A minibinder against a bacterial O-methyltransferase

A tryptophan, with its broad indole ring, sits near the amino terminus of this bacterial O-methyltransferase, on the edge of a largely hydrophobic site made of helices and neighbouring strands. The binder is a 73-residue helical protein that approaches it with its first and third helices. All structures and outcomes here are computed, and none has been tested at the bench.

Target sequence: MALLNWHEDFIVNLVSLVRPKIYVELGIYHCALFNRLVPFAEQLIGVDISTEAGKYMQQSSKTRFFNGTTQEFAEEVRGNTFQIDMLFIDADHSKEAVLQDFKDFFPFVAPHGLVLLHDTHPGNEQMIQPEWCGTAYLAIDELLREAGSSYELMTIPISPGLTICRKRQVQLAWQEK

Starting binder: SREEIRRAVRELLREAAEGLRRARTDEERMEVLEKFHERRREMFRRFGLSEEEQRYIEMIQNLVIIALDLMPR

This is the structural model for those sequences.
């Protein structure tokens, strides 16, 4: 069991219980996580700029590969009315890219749907390098400032980190705000 | 085997999640969690897992249970 990839075991177990209708993964690399989720979702969309990523994707009527940037995919789905029950942001690890992906896809997230963001708690200075966590962790402070009543965030502070975001439909009456 | 362990981890979680969903009182929730902890200890013995492996599985399962409790139905 590898601590660097603990998020994969966490996500598989969470998804096996949540059973999202539509799961979207931005940045699928070699589909190590993506393929493990196929039994537990109704539709799975993987987005990656690398054509090689698609070669690793399990062939299934449930799976779809989009070869392109996350911005290109956002443009393609702009006219669509689909709702994402769970979104995993894991493509470009820069602060700016993470924020852009969140902004582009958050409108498509279903009421009370989940957004997962990887690499949000690097354990040491080396992990800030682009090939590791990059600057993704810096996006969380900005997302917290912009949240208002639209979503809630929780960062699990076990390196390299995973942030769980829940999209809100309404404020709960007992929360008094 | 590694696959057998992964399947057991998911199965225990599914049973706990189902019990928590049905529980209507704090007492019923505590009963579900006590049973979950007991069955998890049995799984650790069955597979002969090291203390490090036990702590890892506990971390994953406890985080999933917490995440489920934060989500509305």
């Amino acid at each position: 069991m590898a601590l660097l990839n603990w998020h994969e075991d966490f996500i598989v177990n969470l998804v096996s219980l949540v059973r999202p209708k539509i799961y979207v993964e931005l940045g699928i690399y070699h589909c190590a996580l993506f393929n493990r989720l196929v039994p537990f979702a109704e539709q799975l969309i993987g987005v990656d700029i690398s054509t090689e990523a698609g070669k690793y994707m399990q062939q299934s009527s449930k799976t779809r590969f989009f070869n392109g940037t996350t911005q290109e995919f956002a443009e393609e789905v702009r006219g669509n009315t689909f709702q994402i029950d769970m979104l995993f942001i894991d493509a470009d690890h820069s602060k700016e890219a993470v924020l852009q992906d969140f902004k582009d896809f958050f409108p498509f997230v279903a009421p009370h749907g989940l957004v997962l963001l990887h690499d949000t708690h690097p354990g040491n200075e080396q992990m800030i390098q682009p090939e590791w966590c990059g600057t993704a962790y810096l996006a969380i402070d900005e997302l917290l400032r912009e949240a208002g009543s639209s979503y809630e965030l929780m960062t699990i502070p076990i390196s390299p980190g995973l942030t769980i975001c829940r999209k809100r439909q309404v404020q709960l009456a007992w929360q008094e705000k | 085997s590694r696959e057998e362990i992964r399947r057991a981890v998911r199965e225990l979680l599914r049973e706990a999640a189902e019990g928590l969903r049905r529980a209507r009182t704090d007492e019923e929730r505590m009963e579900v969690l006590e049973k979950f902890h007991e069955r998890r200890r049995e799984m650790f013995r069955r597979f002969g897992l090291s203390e490090e492996e036990q702590r890892y599985i506990e971390m994953i399962q406890n985080l999933v249970i917490i995440a489920l409790d934060l989500m509305p139905r």

Each step edits the best binder so far, the incumbent, and is judged against it. Edited residues always belong to the binder.

We begin with methionine 71 to leucine, which gives a better predicted binder and becomes the incumbent. In the loop after helix 3, methionine lies against the target's Val18 and Leu114, while leucine keeps only Leu114. The binder's Leu70 shifts from target Met154 to Ile164, so the branched side chain may seat this end more comfortably.

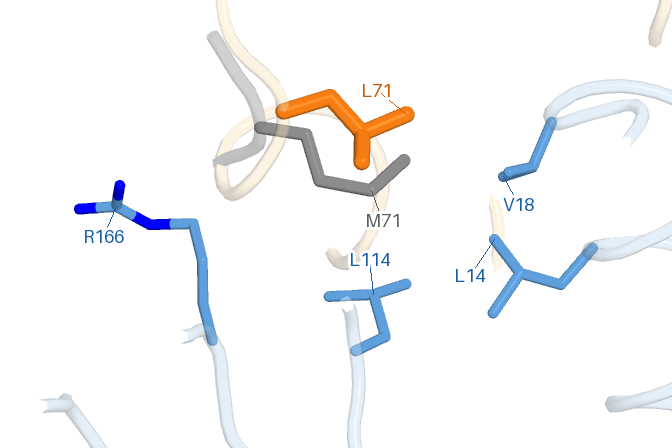
Methionine 71 to leucine, with the old side chain gray, the new one orange, and target Leu14, Val18, Leu114 and Arg166 blue. Here and below, any dashes link polar atoms that lie close in one sampled model; the text follows the consensus of the predictions, so the two can differ.

Arginine 2 to glutamate leaves the prediction essentially unchanged and is not kept. Neither side chain, at the start of helix 1, makes lasting contact with the target, which probably explains the indifference to charge.

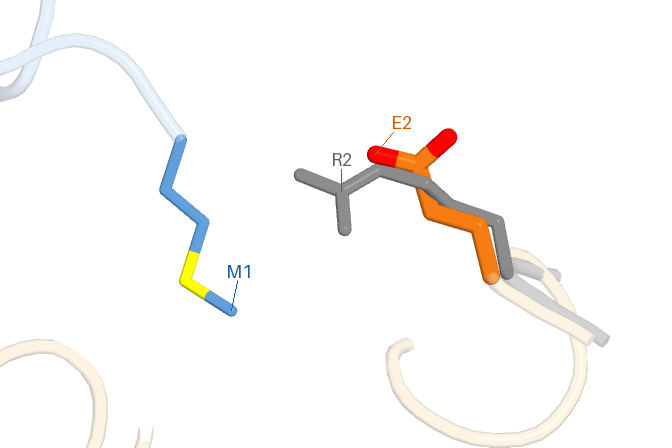
Arginine 2 to glutamate, with target Met1.

With valine 9 to methionine and arginine 10 to isoleucine, the modelled interaction gets much weaker. Valine only grazes the target's Asn13, and methionine finds no partner. Arginine rests on the target's Phe40, whereas the shorter isoleucine merely brushes Asn13 and Ser16. Lost reach is a plausible cause, though either edit could contribute.

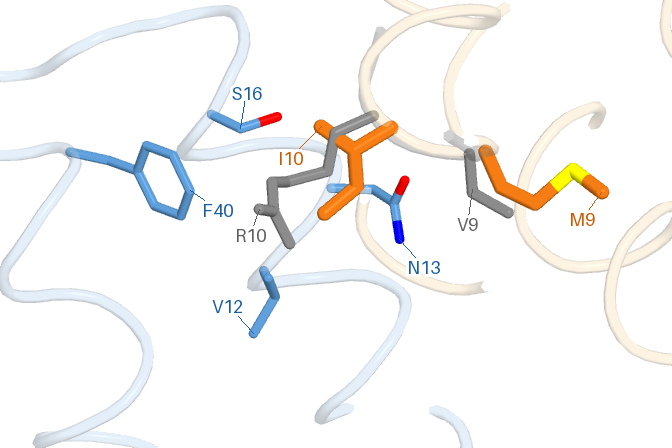
Arginine 10 to isoleucine and valine 9 to methionine, with target Val12, Asn13, Ser16 and Phe40.

Valine 9 to glutamine with leucine 63 to phenylalanine comes out behind in the prediction. Position 9 stays marginal. In helix 3, phenylalanine keeps the target's Phe10 and Ile156 but trades Trp6 for Ile158, and the binder's Val64 loses Asn13 and Leu14. The ring may be too bulky for this hydrophobic seat.

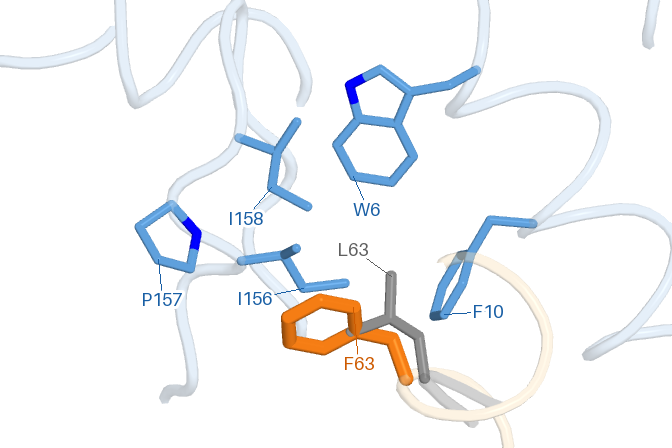
Leucine 63 to phenylalanine, with target Trp6, Phe10, Ile156 and Ile158.

Valine 9 to alanine plus leucine 70 to valine makes a poorer predicted binder. Alanine gives up the light touch on the target's Asn13. Valine 70 retains the backbone hydrogen bond to target Arg166 but no longer reaches Ile164, and its lower helix propensity may also count.

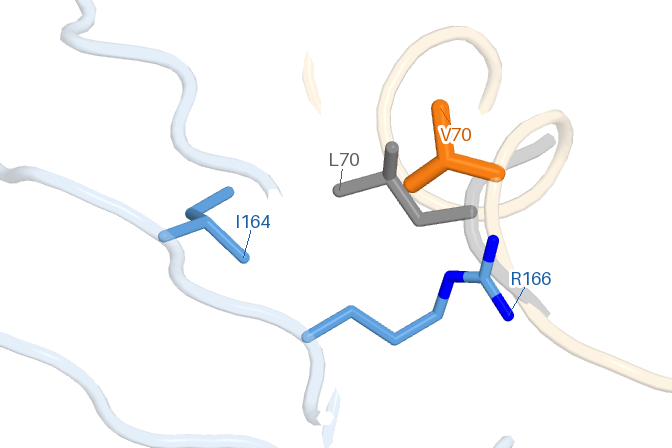
Leucine 70 to valine, with target Ile164 and Arg166.

Asparagine 62 to aspartate with isoleucine 66 to histidine comes out ahead in the prediction, and both enter the incumbent. Position 62 of helix 3 has no steady partner before or after, and histidine gives up isoleucine's contact with the target's Met154. The contacts do not explain the gain, and neither edit can claim it alone.

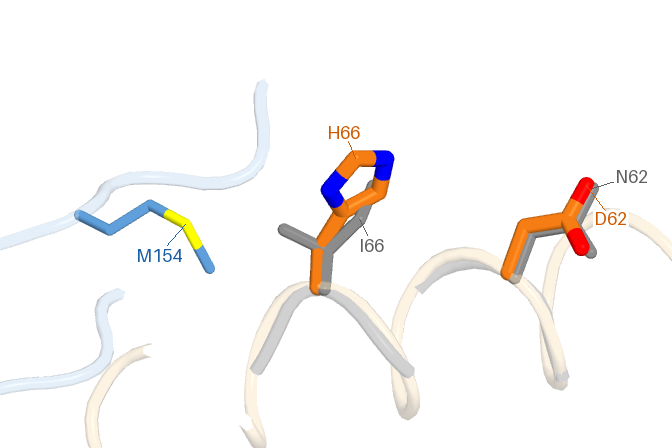
Isoleucine 66 to histidine and asparagine 62 to aspartate, with target Met154.

Arginine 10 to histidine together with methionine 59 to phenylalanine is predicted to be very damaging. Histidine hydrogen-bonds to the target's Ser16 but leaves Phe40. Phenylalanine meets target Trp6 and Ile158 just as methionine does, so suspicion falls more on position 10.

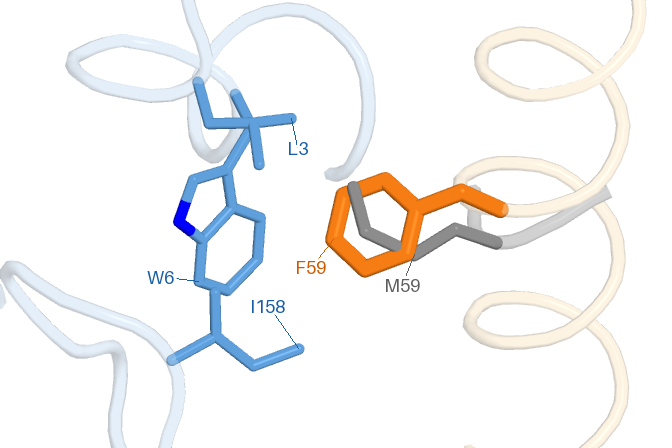
Methionine 59 to phenylalanine, with target Leu3, Trp6 and Ile158.

Arginine 10 to glutamate and tyrosine 56 to lysine yield a far poorer predicted binder. The incumbent's tyrosine lies against the target's Leu3, Trp6 and Asp9 and hydrogen-bonds to that aspartate. After the edits the binder cannot be placed reliably. Lysine might pair with Asp9 in principle, but it lacks the ring's flat surface, and the arginine that meets Phe40 is gone too.

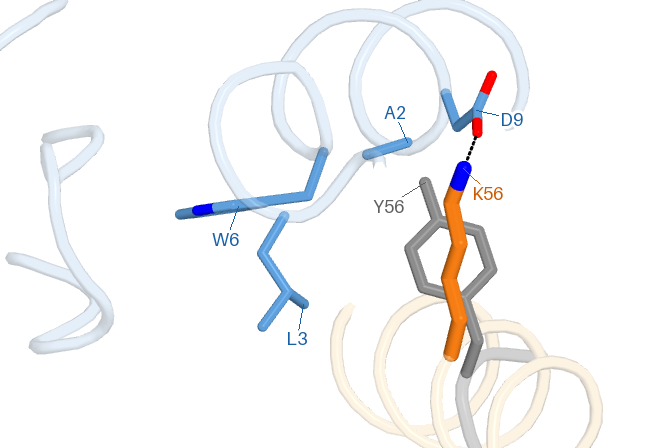
Tyrosine 56 to lysine, with target Ala2, Leu3, Trp6 and Asp9.

Arginine 24 to glutamate with alanine 67 to valine is predicted to be tolerated, and the incumbent stays. Loop position 24 remains clear of the target. Valine adds target Leu14 and Ile164 to alanine's contact with Phe10, but the binder's Leu70 moves off Ile164, suggesting that packing is mostly redistributed.

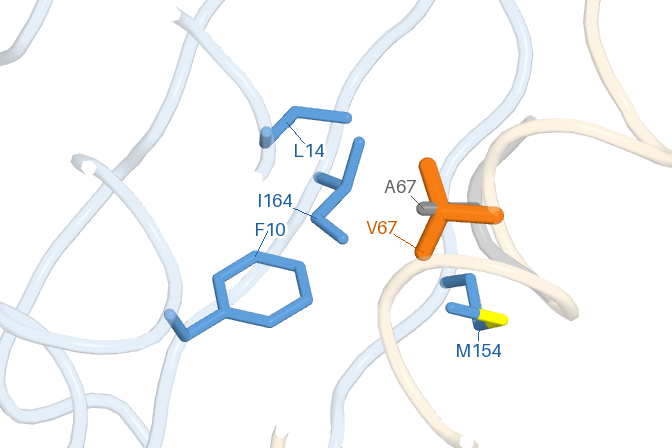
Alanine 67 to valine, with target Phe10, Leu14, Met154 and Ile164.

After tyrosine 56 to isoleucine and isoleucine 60 to arginine, the modelled interaction gets far weaker. Again no trustworthy placement emerges. The original residues, a helical turn apart, both cover the target's Trp6 and Asp9, and Ile60 also meets Phe10. Removing the tyrosine's hydrogen bond while pushing a charge toward those aromatic rings probably undoes the patch.

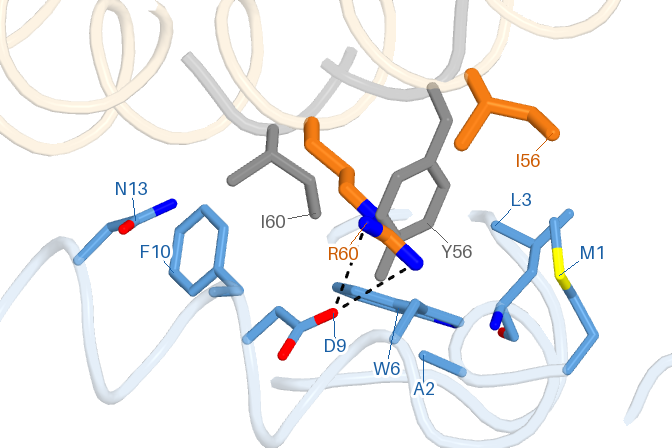
Tyrosine 56 to isoleucine and isoleucine 60 to arginine, with target Leu3, Trp6, Asp9 and Phe10.

Alanine 67 to valine, now with leucine 68 to isoleucine, comes out level in the prediction and is set aside. Isoleucine meets the target's Leu17 as leucine does. Valine again gains Leu14 and Ile164 while the binder's Leu70 loses Ile164, apparently an even trade.

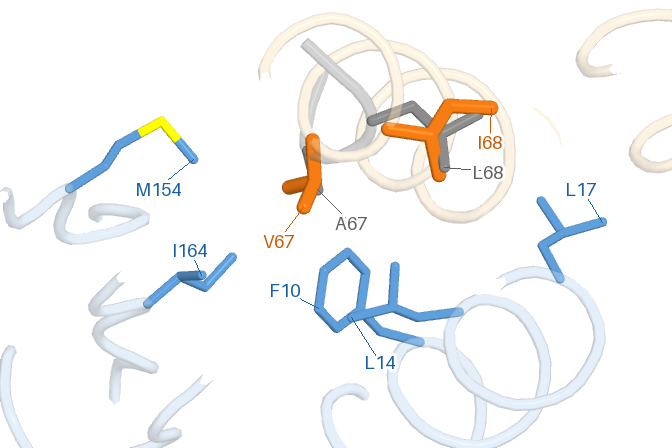
Alanine 67 to valine and leucine 68 to isoleucine, with target Phe10, Leu14, Leu17 and Ile164.

Glutamate 52 to alanine is predicted to be harmless, though it is not adopted. The helix 3 glutamate hydrogen-bonds to the backbone of the target's Met1, which alanine only skims. A bond to a presumably mobile chain end seems worth little.

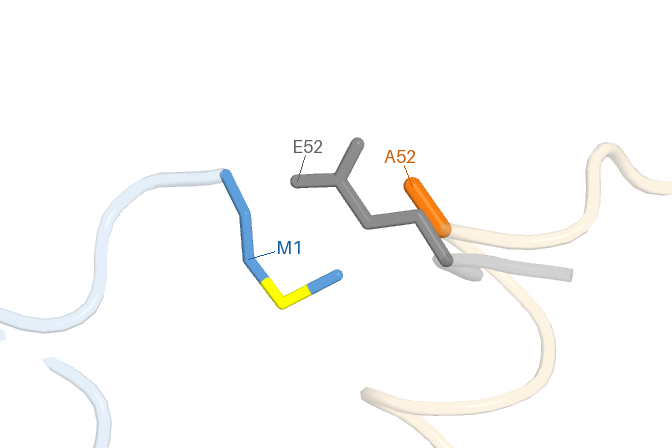
Glutamate 52 to alanine, with target Met1.

Alanine 67 to serine with leucine 71 to alanine is predicted to be harmful. Serine still meets the target's Phe10 but brings a hydroxyl into greasy surroundings. Alanine 71 loses target Leu114 and only brushes Arg166. Both edits plausibly reduce hydrophobic burial.

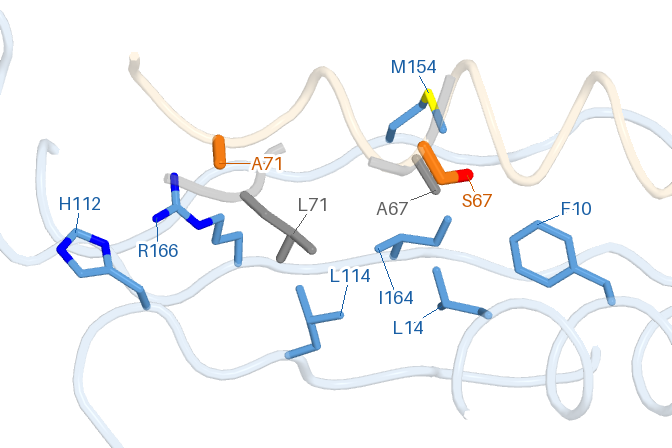
Alanine 67 to serine and leucine 71 to alanine, with target Phe10, Leu14, Leu114 and Arg166.

Arginine 10 to lysine with leucine 71 to alanine falls far behind in the prediction. Lysine keeps the charge but only grazes the target's Val12, Asn13 and Phe40, while alanine again loses Leu114. Positive charge alone seems insufficient at position 10, although the edits share the blame.

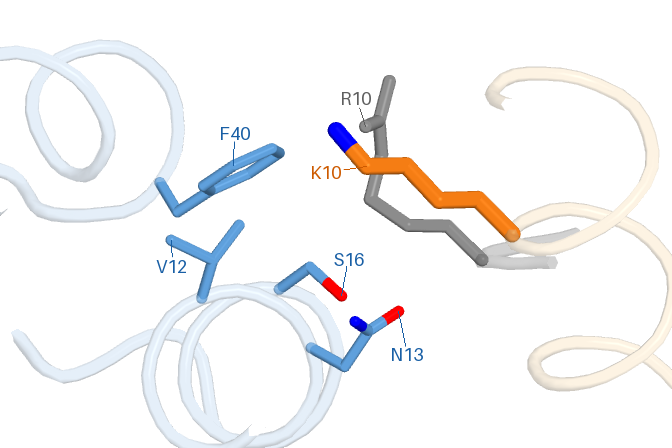
Arginine 10 to lysine, with target Val12, Asn13, Ser16 and Phe40.

Isoleucine 60 to methionine and leucine 70 to alanine produce a much poorer predicted binder. Methionine keeps the target's Trp6, Asp9 and Phe10, though the binder's Met59 slips off Trp6. Alanine loses both target Ile164 and the backbone bond to Arg166, so the end of helix 3 may be coming loose.

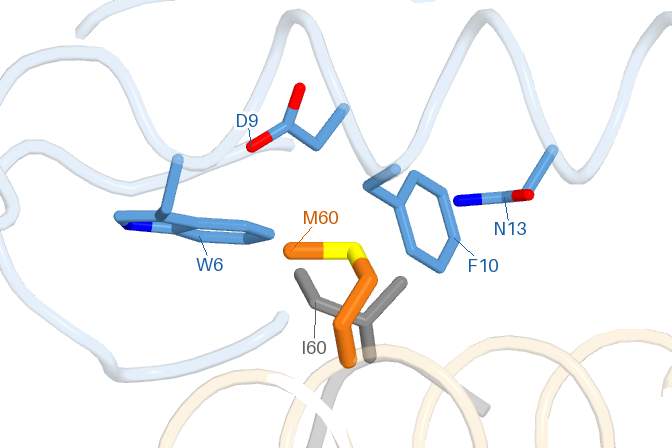
Isoleucine 60 to methionine, with target Trp6, Asp9, Phe10 and Asn13.

With arginine 10 to methionine and leucine 70 to tyrosine, the modelled interaction is about as strong as before, and the incumbent stands. Methionine holds the target's Phe40 and adds Ser16, suggesting that packing matters more here than charge. Tyrosine loses target Ile164 but preserves the backbone bond to Arg166.

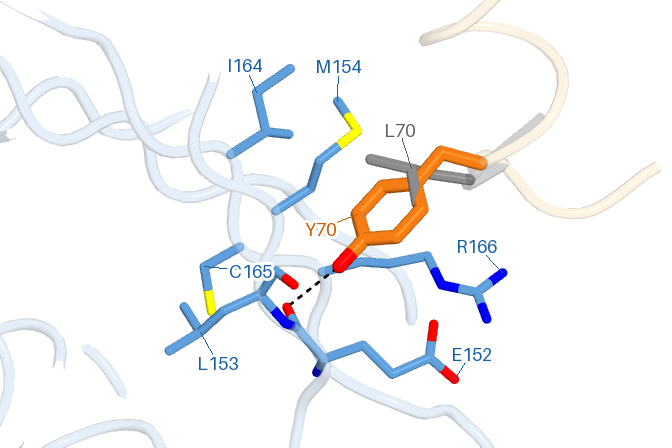
Leucine 70 to tyrosine, with target Glu152, Met154, Ile164 and Arg166.

Leucine 13 to tryptophan with leucine 68 to methionine is predicted to be advantageous, giving a new incumbent. In helix 1, leucine touches the target's Asn13 and Leu17. Tryptophan stays against Asn13 and can hydrogen-bond to its backbone or to Ser16, which leucine's side chain cannot do. Methionine 68 moves from target Leu17 to Leu14 and Leu114. The whole binder shifts: its Leu20 and Arg21 reach Leu17, its Arg14 takes over Phe40 from Arg10, and its Arg6 leaves the like-charged target Arg36. The gain may owe as much to this reseating as to either side chain.

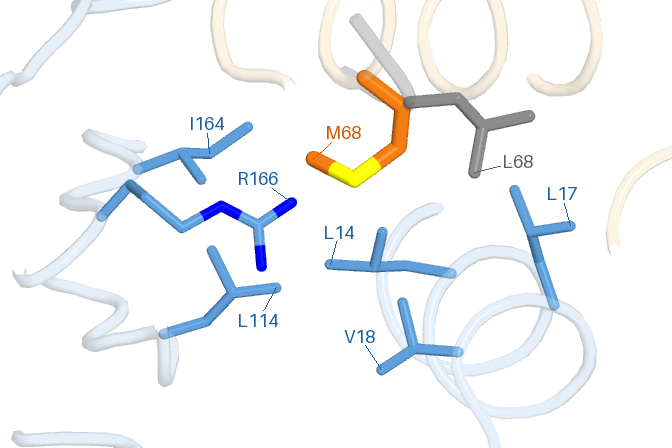
Leucine 68 to methionine, with target Leu14, Leu17, Val18 and Leu114.

Alanine 17 to arginine with arginine 21 to lysine is predicted to be severely harmful, and both are dropped. In helix 1, Arg21 lies against the target's Leu17 and Arg19 and hydrogen-bonds to the Leu17 backbone, while lysine holds nothing. The new Arg17 takes up similar contacts, but the binder's Trp13 rearranges its hydrogen bonds and Arg14 cedes Phe40 to Arg10. A long side chain in alanine's place may disturb the helix's seating.

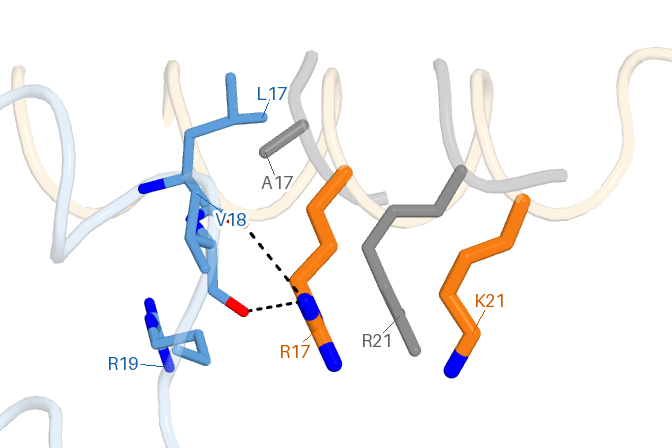
Alanine 17 to arginine and arginine 21 to lysine, with the old binder laid onto the new pose, beside target Leu17, Val18 and Arg19.

The best design overall carries Trp13, Asp62, His66, Met68 and Leu71. It is a far better predicted binder than the start, and its interface is modelled with confidence.

Final binder: SREEIRRAVRELWREAAEGLRRARTDEERMEVLEKFHERRREMFRRFGLSEEEQRYIEMIQDLVIHAMDLLPR

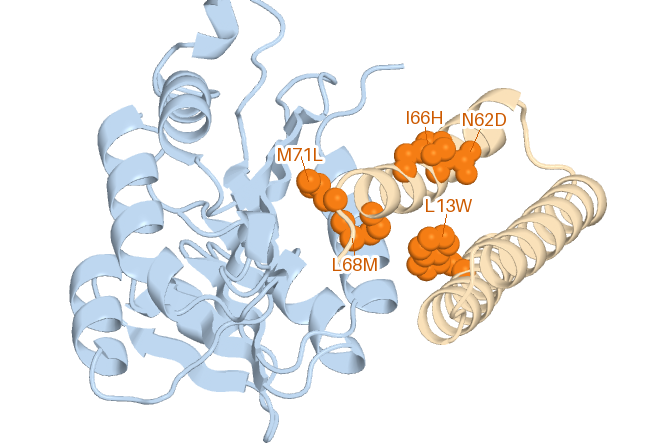
The whole final complex, with the target pale blue, the binder pale orange, and side chains that differ from the start as orange spheres.

Since most edits come in pairs, preferences at single positions remain inferences. The predictions favor a hydrophobic face on binder helix 3: tyrosine at 56 for the target's Trp6 and Asp9, aliphatic residues at 60, 63 and 64 along the target helix bearing Phe10, and methionine at 68 reaching Leu14 and Leu114. At the binder's tip they favor leucine at 71, a large residue at 70, and a backbone hydrogen bond to target Arg166.

On binder helix 1 they favor tryptophan at 13 beside the target's Asn13 and Ser16, alanine at 17 and arginine at 21 against Leu17, and a long side chain on Phe40, supplied from position 10 or 14 depending on the pose. Binder positions 2, 24 and 52 appear forgiving, and 67 accepts alanine or valine. The predictions argue against losing Tyr56, placing charge at 60, shrinking 70 or 71, and giving up the hold on the target's Phe40.